The target is a DUF86 domain-containing protein from Actinomycetes.

Target sequence: MWRPEYLYLREMRDAISRIVALVDGVQLSADLEGDWVKADALAWNFTILGEAAAKLPEEFRTGHPEIIWRRPIGLRNRVVHGYWSIDVDILVTTARNDLPELGRQLDVLLSGMEP

Starting minibinder sequence: SNMTLKEIIDAFKANIKLIKKIIKDVKDKDSELYELFKNMLKLFKRSLKKAKIAHANGEENQETSTGFSKSTLAGFALLAAAFIERYYKRKAAQ

The predicted pose of the binder on its target:
């Protein structure tokens, strides 16, 4: 039986994989200097990540409080509404410091939801 | 944004047309640039389908468990337009 939450979690996990790959070898936003394609790809994939998180039912999110759902949703809102002024440092820092753990947490959830 | 669903639908259609053109023009199908615009196209196609259904049903201010608010849809349209504009500005500078 399909669970819509599984599809949204999968979308989140895939976006995290893309973001982590994009920042491979990138420690600071200065390492992206002039690489507007990579910066735009980061911003877009963070909107995908936060969008998928926002599609999860509130009951599902409250049932998994180990994940701070507000963070990816809030970051996506900043990207969508403030693209011309988005701080790429925040995106790189989040990708390096926060997303690997979120990816592991999603892997646990996804393994428990297999049909 | 105070865009109507009709205006949002028209913006999505315009963005989809331009994104498809960019995808055809990009030669390296393994590039980050290609993947960026492919993912944008996927999102806009899905969102356009839902917006059309809502508009046909007269659901101007519809916010469903599976849909976006008009404010969010307008935000995506503006974000994609910014990416498209940047692509063409950078291409023209080459």
């Amino acid at each position: 039986m399909w669970r819509p939450e599984y599809l949204y979690l999968r979308e989140m996990r895939d976006a995290i994989s893309r973001i982590v790959a994009l920042v491979d070898g990138v420690q600071l936003s200065a390492d992206l200097e002039g690489d507007w394609v990579k910066a735009d790809a980061l911003a877009w994939n963070f909107t995908i990540l936060g969008e998928a998180a926002a599609k999860l039912p509130e009951e599902f999110r409250t049932g998994h409080p180990e994940i701070i759902w507000r963070r990816p949703i809030g970051l996506r809102n900043r990207v969508v509404h403030g693209y011309w002024s988005i701080d790429v440092d925040i995106l790189v820092t989040t990708a390096r410091n926060d997303l690997p753990e979120l990816g592991r947490q999603l892997d646990v959830l996804l393994s428990g939801m297999e049909p | 944004s105070n865009m109507t669903l009709k205006e949002i639908i028209d913006a999505f259609k315009a963005n989809i047309k331009l994104i498809k053109k960019i995808i055809k023009d990009v030669k390296d199908k393994d590039s980050e640039l290609y993947e960026l615009f492919k993912n944008m196209l996927k999102l806009f196609k899905r969102s356009l389908k839902k917006a059309k259904i809502a508009h046909a049903n007269g659901e101007e201010n519809q916010e469903t468990s599976t849909g976006f608010s008009k404010s969010t849809l307008a935000g995506f349209a503006l974000l994609a337009a910014a990416f498209i504009e940047r692509y063409y500005k950078r291409k023209a500078a080459q």

All structures and effects described here come from comparing computed models, and none is measured.

## Round 1: Lys50

The first mutation puts aspartate in place of the binder's Lys50, a helix 2 residue with no stable contact to the target. Predicted affinity increases, and the variant becomes the incumbent, the design on which further mutations are made. Asp50 forms a salt bridge with target Lys55, while binder Phe76 trades target Trp44 for Arg76. Reversing the charge probably helps by giving the target's lysine a partner.

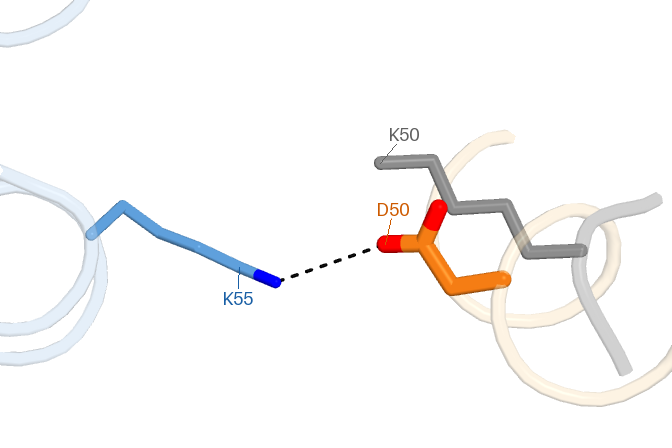
Aspartate (orange) in place of Lys50 (gray), with target Lys55 (blue). Each close-up shows one of several predicted models, with close polar atoms joined by dashes; the text counts only contacts that most of the models share.

## Round 2: Arg86

Methionine takes the place of Arg86 in helix 3, which lies against target Trp36, forms a salt bridge with Asp40 and hydrogen-bonds to Tyr83. Predicted affinity decreases sharply. No reliable binding mode emerges, so the cause is uncertain: methionine cannot reproduce those polar bonds, but that alone does not prove them essential.

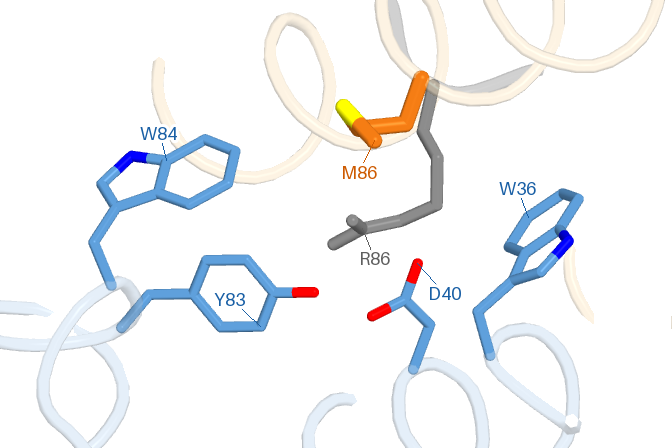
Methionine in place of Arg86, with target Trp36, Asp40, Tyr83 and Trp84.

## Round 3: Thr72 and Leu79

This round combines glutamine in place of Thr72 with tyrosine in place of Leu79. The threonine grazes target Glu51, Arg76, Asn77 and His81, and the leucine rests on Trp44 and Tyr83. A large decrease in predicted affinity follows, and the binder cannot be placed with confidence. Either larger side chain might crowd helix 3 against the target.

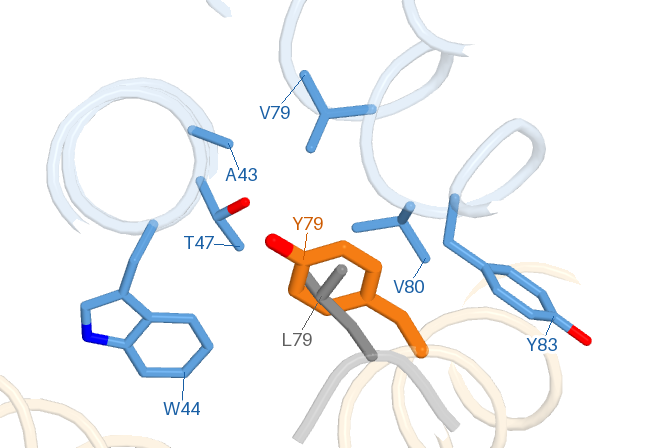
Tyrosine in place of Leu79, with target residues including Trp44 and Tyr83.

## Round 4: Glu32

In helix 2, Glu32 touches target Leu22 and Lys38 and sits near the like charge of Asp35. With methionine in its place, predicted affinity decreases steeply. The modelled complex is too uncertain to interpret, though a negative charge near Lys38 may be worth more than relief from Asp35.

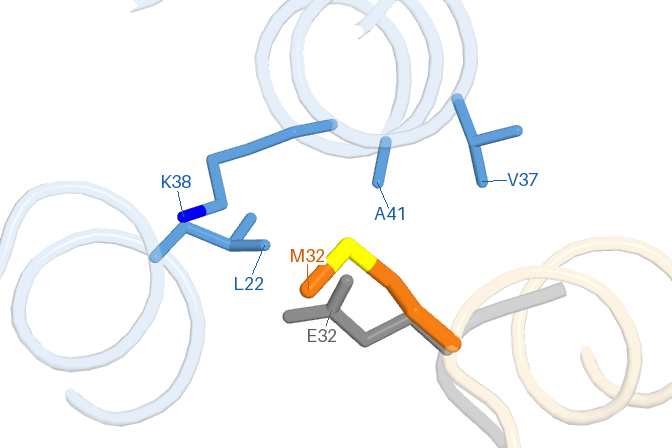
Methionine in place of Glu32, with target Leu22, Val37, Lys38 and Ala41.

## Round 5: Asn39 and Thr72

Tyrosine goes in place of both Asn39, which contacts target Ile48, and the lightly engaged Thr72. Predicted affinity decreases greatly, leaving no trustworthy pose. Both variants that enlarge position 72 fare badly, which suggests limited room, but each carries a second mutation that could be responsible.

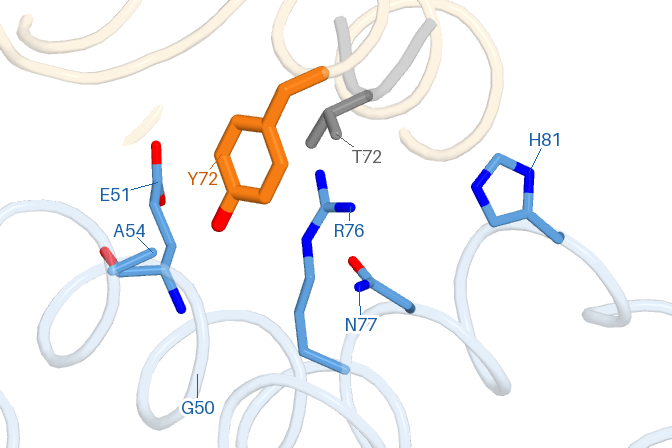
Tyrosine in place of Thr72, with target residues including Glu51, Arg76, Asn77 and His81.

## Round 6: Leu33

Phenylalanine stands in place of Leu33, a helix 2 residue nestled against target Trp36 and Val37. The result is a sharp decrease in predicted affinity. The position stays hydrophobic, and without a dependable structure the loss goes unexplained.

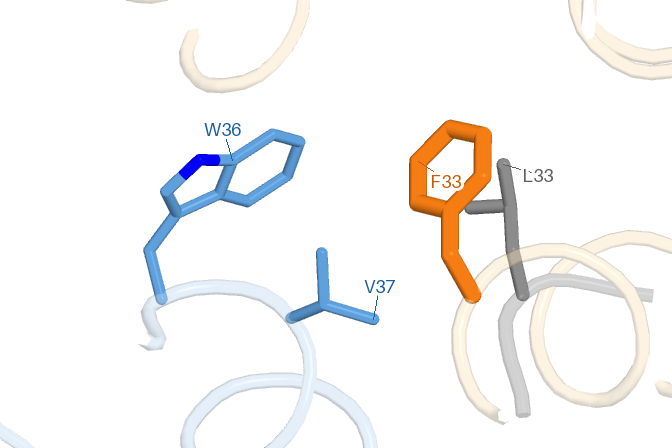
Phenylalanine in place of Leu33, with target Trp36 and Val37.

## Round 7: Met40

The binder receives leucine in place of Met40, which reaches from helix 2 to target Trp44. Predicted affinity decreases heavily, and the arrangement of the two proteins becomes uncertain. Flexible, unbranched methionine may follow the indole ring in a way that leucine cannot.

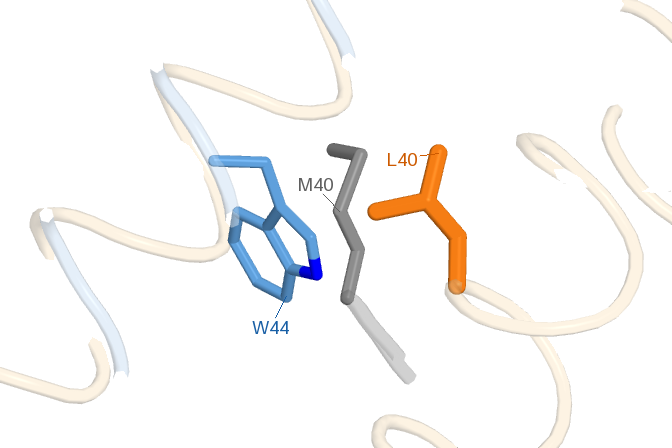
Leucine in place of Met40, with target Trp44.

## Round 8: Phe68

Threonine is tried in place of Phe68, a loop residue with no lasting target contact in the incumbent. Predicted affinity increases greatly, and the mutation is carried forward with Asp50. Thr68 touches target Glu51 and hydrogen-bonds to it, so a small hydroxyl-bearing side chain seems to suit this charged patch better than a ring.

Elsewhere, binder Thr66 gains a backbone hydrogen bond with target Lys55, and binder Glu32 a salt bridge with target Lys38. These gains apparently outweigh binder Asp50 approaching the like charge of Glu51, and binder Ala82 leaving target Trp84.

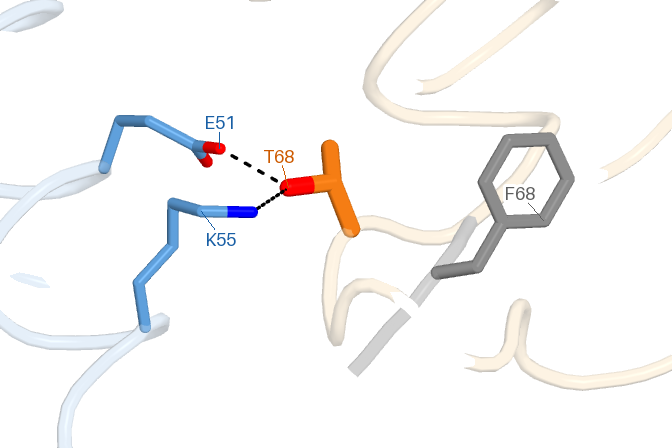
Threonine in place of Phe68, with target Glu51 and Lys55.

## Round 9: Phe44 and Phe76

Serine in place of the binder's Phe44 accompanies isoleucine in place of Phe76. The first ring leans on target Trp44, the second on Thr47, Glu51, Arg76 and Val80. The pair increases predicted affinity and joins the incumbent.

Ser44 only brushes Trp44, but Ile76 now lies against it. Binder Asn39 gains a backbone hydrogen bond with the same tryptophan, binder Leu43 reaches target Ile48, and binder Ser71 hydrogen-bonds to target His81, although binder Leu79 loses target Val80. Removing bulk may let the helices settle more snugly, but neither mutation can be credited alone.

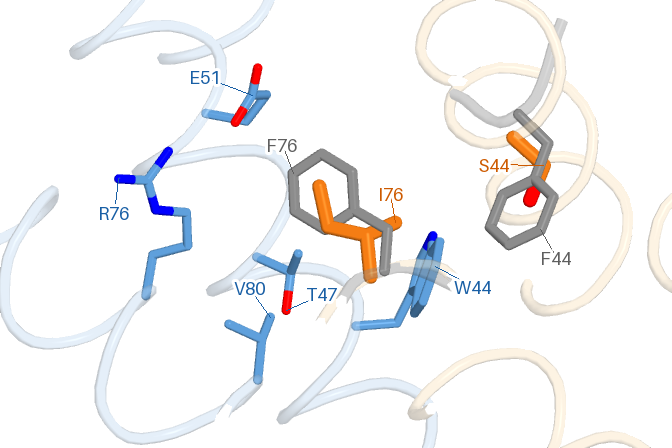
Serine and isoleucine in place of Phe44 and Phe76, with target Trp44, Thr47, Glu51, Arg76 and Val80.

## Round 10: Arg86

Glycine goes in place of Arg86, which still engages target Trp36, Asp40 and Tyr83. Predicted affinity is essentially unchanged, and the incumbent stays. Gly86 makes no persistent contact, so the arginine's bonds appear dispensable here. The loss in round 2 may reflect methionine itself, or an earlier interface less able to absorb change.

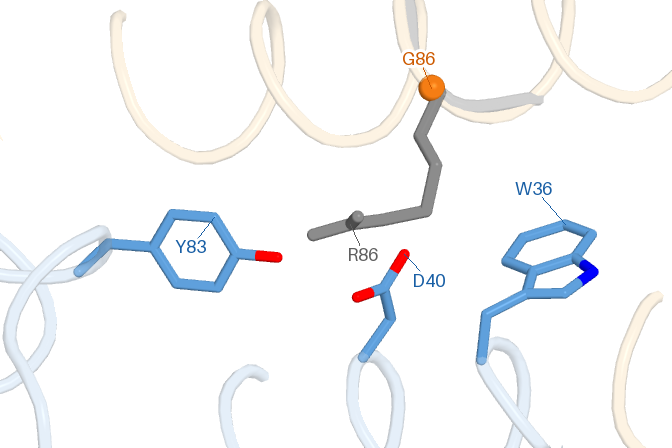
Glycine in place of Arg86, with target Trp36, Asp40 and Tyr83.

## Round 11: Glu60 and Phe83

The mutations are aspartate in place of Glu60, a loop residue with no regular target partner, and isoleucine in place of Phe83, which spans target Asp40, Trp44 and Tyr83 from helix 3. Predicted affinity holds level, and neither is kept. Asp60 remains unengaged and Ile83 retains only Asp40. A new contact between binder Ile76 and target Thr47 may compensate.

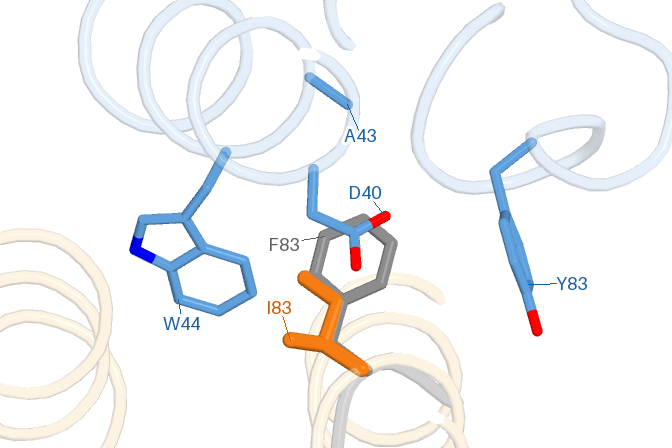
Isoleucine in place of Phe83, with target Asp40, Ala43, Trp44 and Tyr83.

## Round 12: Arg46

Arg46 in helix 2 forms a salt bridge with target Glu11. Isoleucine in its place leaves predicted affinity about the same, and the incumbent stands. Ile46 merely skims target Lys55, but binder Lys42 now pairs with Glu11, plausibly covering for the arginine.

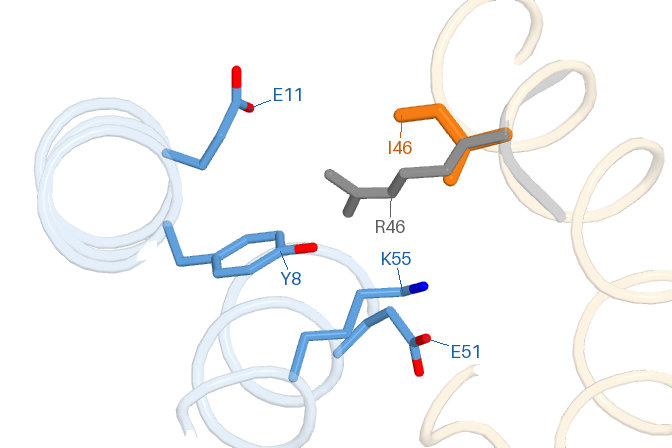
Isoleucine in place of Arg46, with target Tyr8, Glu11, Glu51 and Lys55.

## Round 13: Leu33

Tyrosine takes the place of Leu33, the neighbour of target Trp36 and Val37. Predicted affinity hardly moves, so leucine is retained. Tyr33 keeps only Val37, binder Glu32 parts from target Lys38, and binder Tyr87 leaves Trp36. A ring can evidently be tolerated here, and the contrast with round 6 could lie in the hydroxyl or in the mutations adopted since.

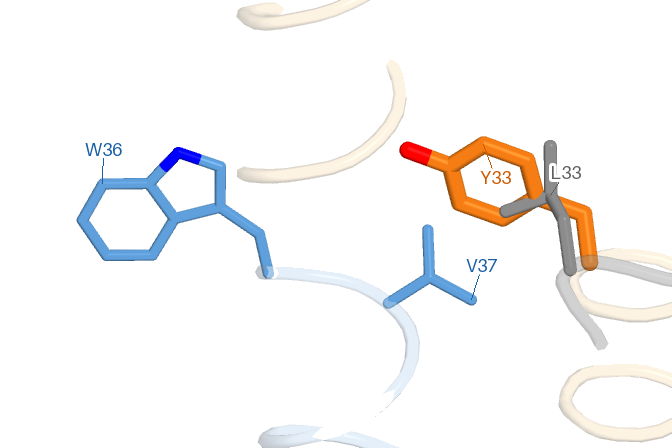
Tyrosine in place of Leu33, with target Trp36 and Val37.

## Round 14: Gly75 and Arg86

Valine in place of Gly75, which lightly touches target Val80 and His81, is paired with glycine in place of Arg86, the partner of target Trp36, Asp40 and Tyr83. Predicted affinity decreases sharply.

Val75 presses on Val80 and Tyr83, while Gly86 has no stable partner. Binder Arg90 takes over the Asp40 salt bridge, but binder Ser71, Ile76 and Phe83 lose target His81, Trp44 and Tyr83, respectively. Since Gly86 alone is neutral in this incumbent, valine probably wedges helix 3 out of position, perhaps more easily without the arginine.

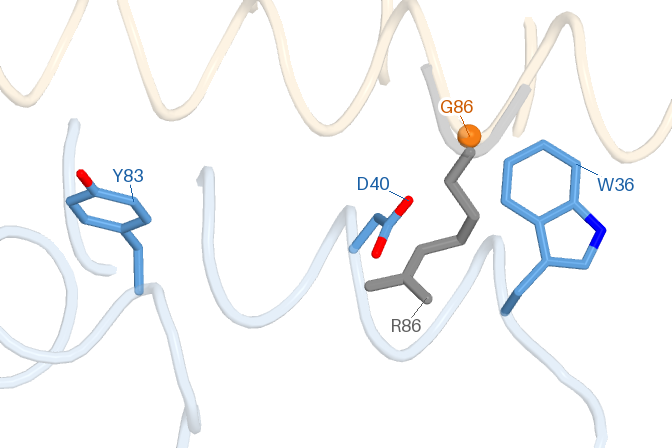
Glycine in place of Arg86 in the double mutant, with target Trp36, Asp40 and Tyr83.

## Round 15: Leu79 and Phe83

Histidine goes in place of Leu79 and isoleucine in place of Phe83. Both original residues contact target Trp44 and Tyr83, and the phenylalanine also meets Asp40. There is no appreciable change in predicted affinity, and the pair is set aside.

His79 keeps both aromatic partners and adds target Ala43, while Ile83 touches Asp40 and Trp44. Binder Ile76 and Leu78 gain target Thr47 and Tyr83, respectively, and binder Arg86 fits less closely against Asp40. Gains and losses seem to cancel.

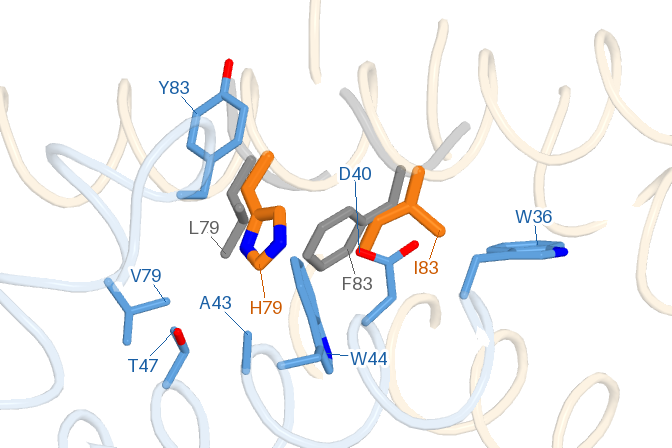
Histidine and isoleucine in place of Leu79 and Phe83, with target residues including Asp40, Ala43, Trp44 and Tyr83.

## Round 16: Arg46

Asparagine is put in place of Arg46, the salt-bridge partner of target Glu11. Predicted affinity stays much the same, and the arginine is kept. Asn46 finds no steady partner, and binder Thr66 loses its backbone hydrogen bond with target Lys55. No replacement bridge appears this time, suggesting that the pairing with Glu11 contributes little.

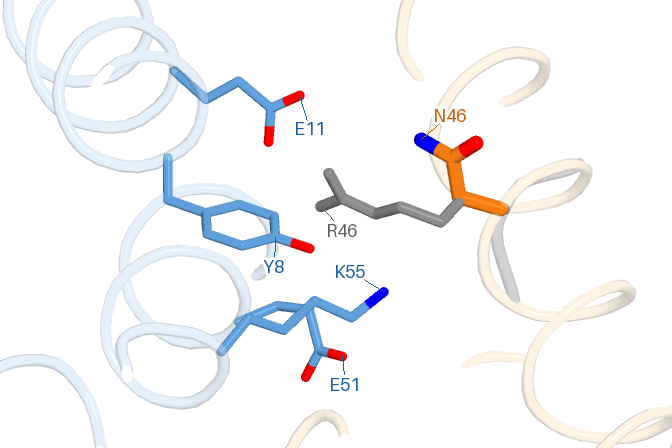
Asparagine in place of Arg46, with target Tyr8, Glu11, Glu51 and Lys55.

## What the target favors

The best design is the incumbent from round 9, carrying Ser44, Asp50, Thr68 and Ile76. Its predicted affinity is far above that of the start, and its interface is modelled with confidence.

Final sequence: SNMTLKEIIDAFKANIKLIKKIIKDVKDKDSELYELFKNMLKLSKRSLKDAKIAHANGEENQETSTGTSKSTLAGIALLAAAFIERYYKRKAAQ

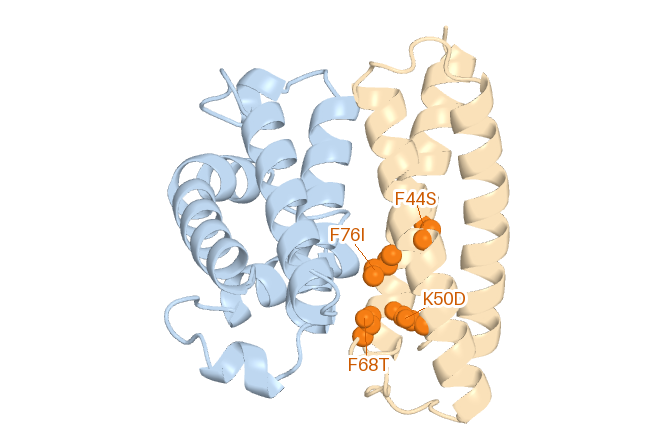
The final complex, with the target pale blue, the binder pale orange and side chains that differ from the start as orange spheres.

The predictions favor a largely nonpolar cradle for target Trp44, built from binder Leu36, Met40 and Leu43 on helix 2 and Ile76, Leu79, Ala80 and Phe83 on helix 3. Fit seems to matter more than bulk: methionine is preferred to leucine at 40, and Ser44 with Ile76 to two phenylalanines. Binder Leu33, Arg86, Tyr87 and Arg90 cover target Trp36.

Around this core, the models favor polar partners: acids at binder positions 50 and 32 for target Lys55 and Lys38, and a small hydrogen-bond donor at 68 for target Glu51. Binder positions 46, 60, 79, 83 and 86 accept some substitutions in the final design without gain.

The predictions argue against methionine at 32 or 86 and phenylalanine at 33, at least in the earlier incumbent. They also discourage added bulk at 72 and 75 and tyrosine at 39 or 79, although that evidence comes only from paired mutations.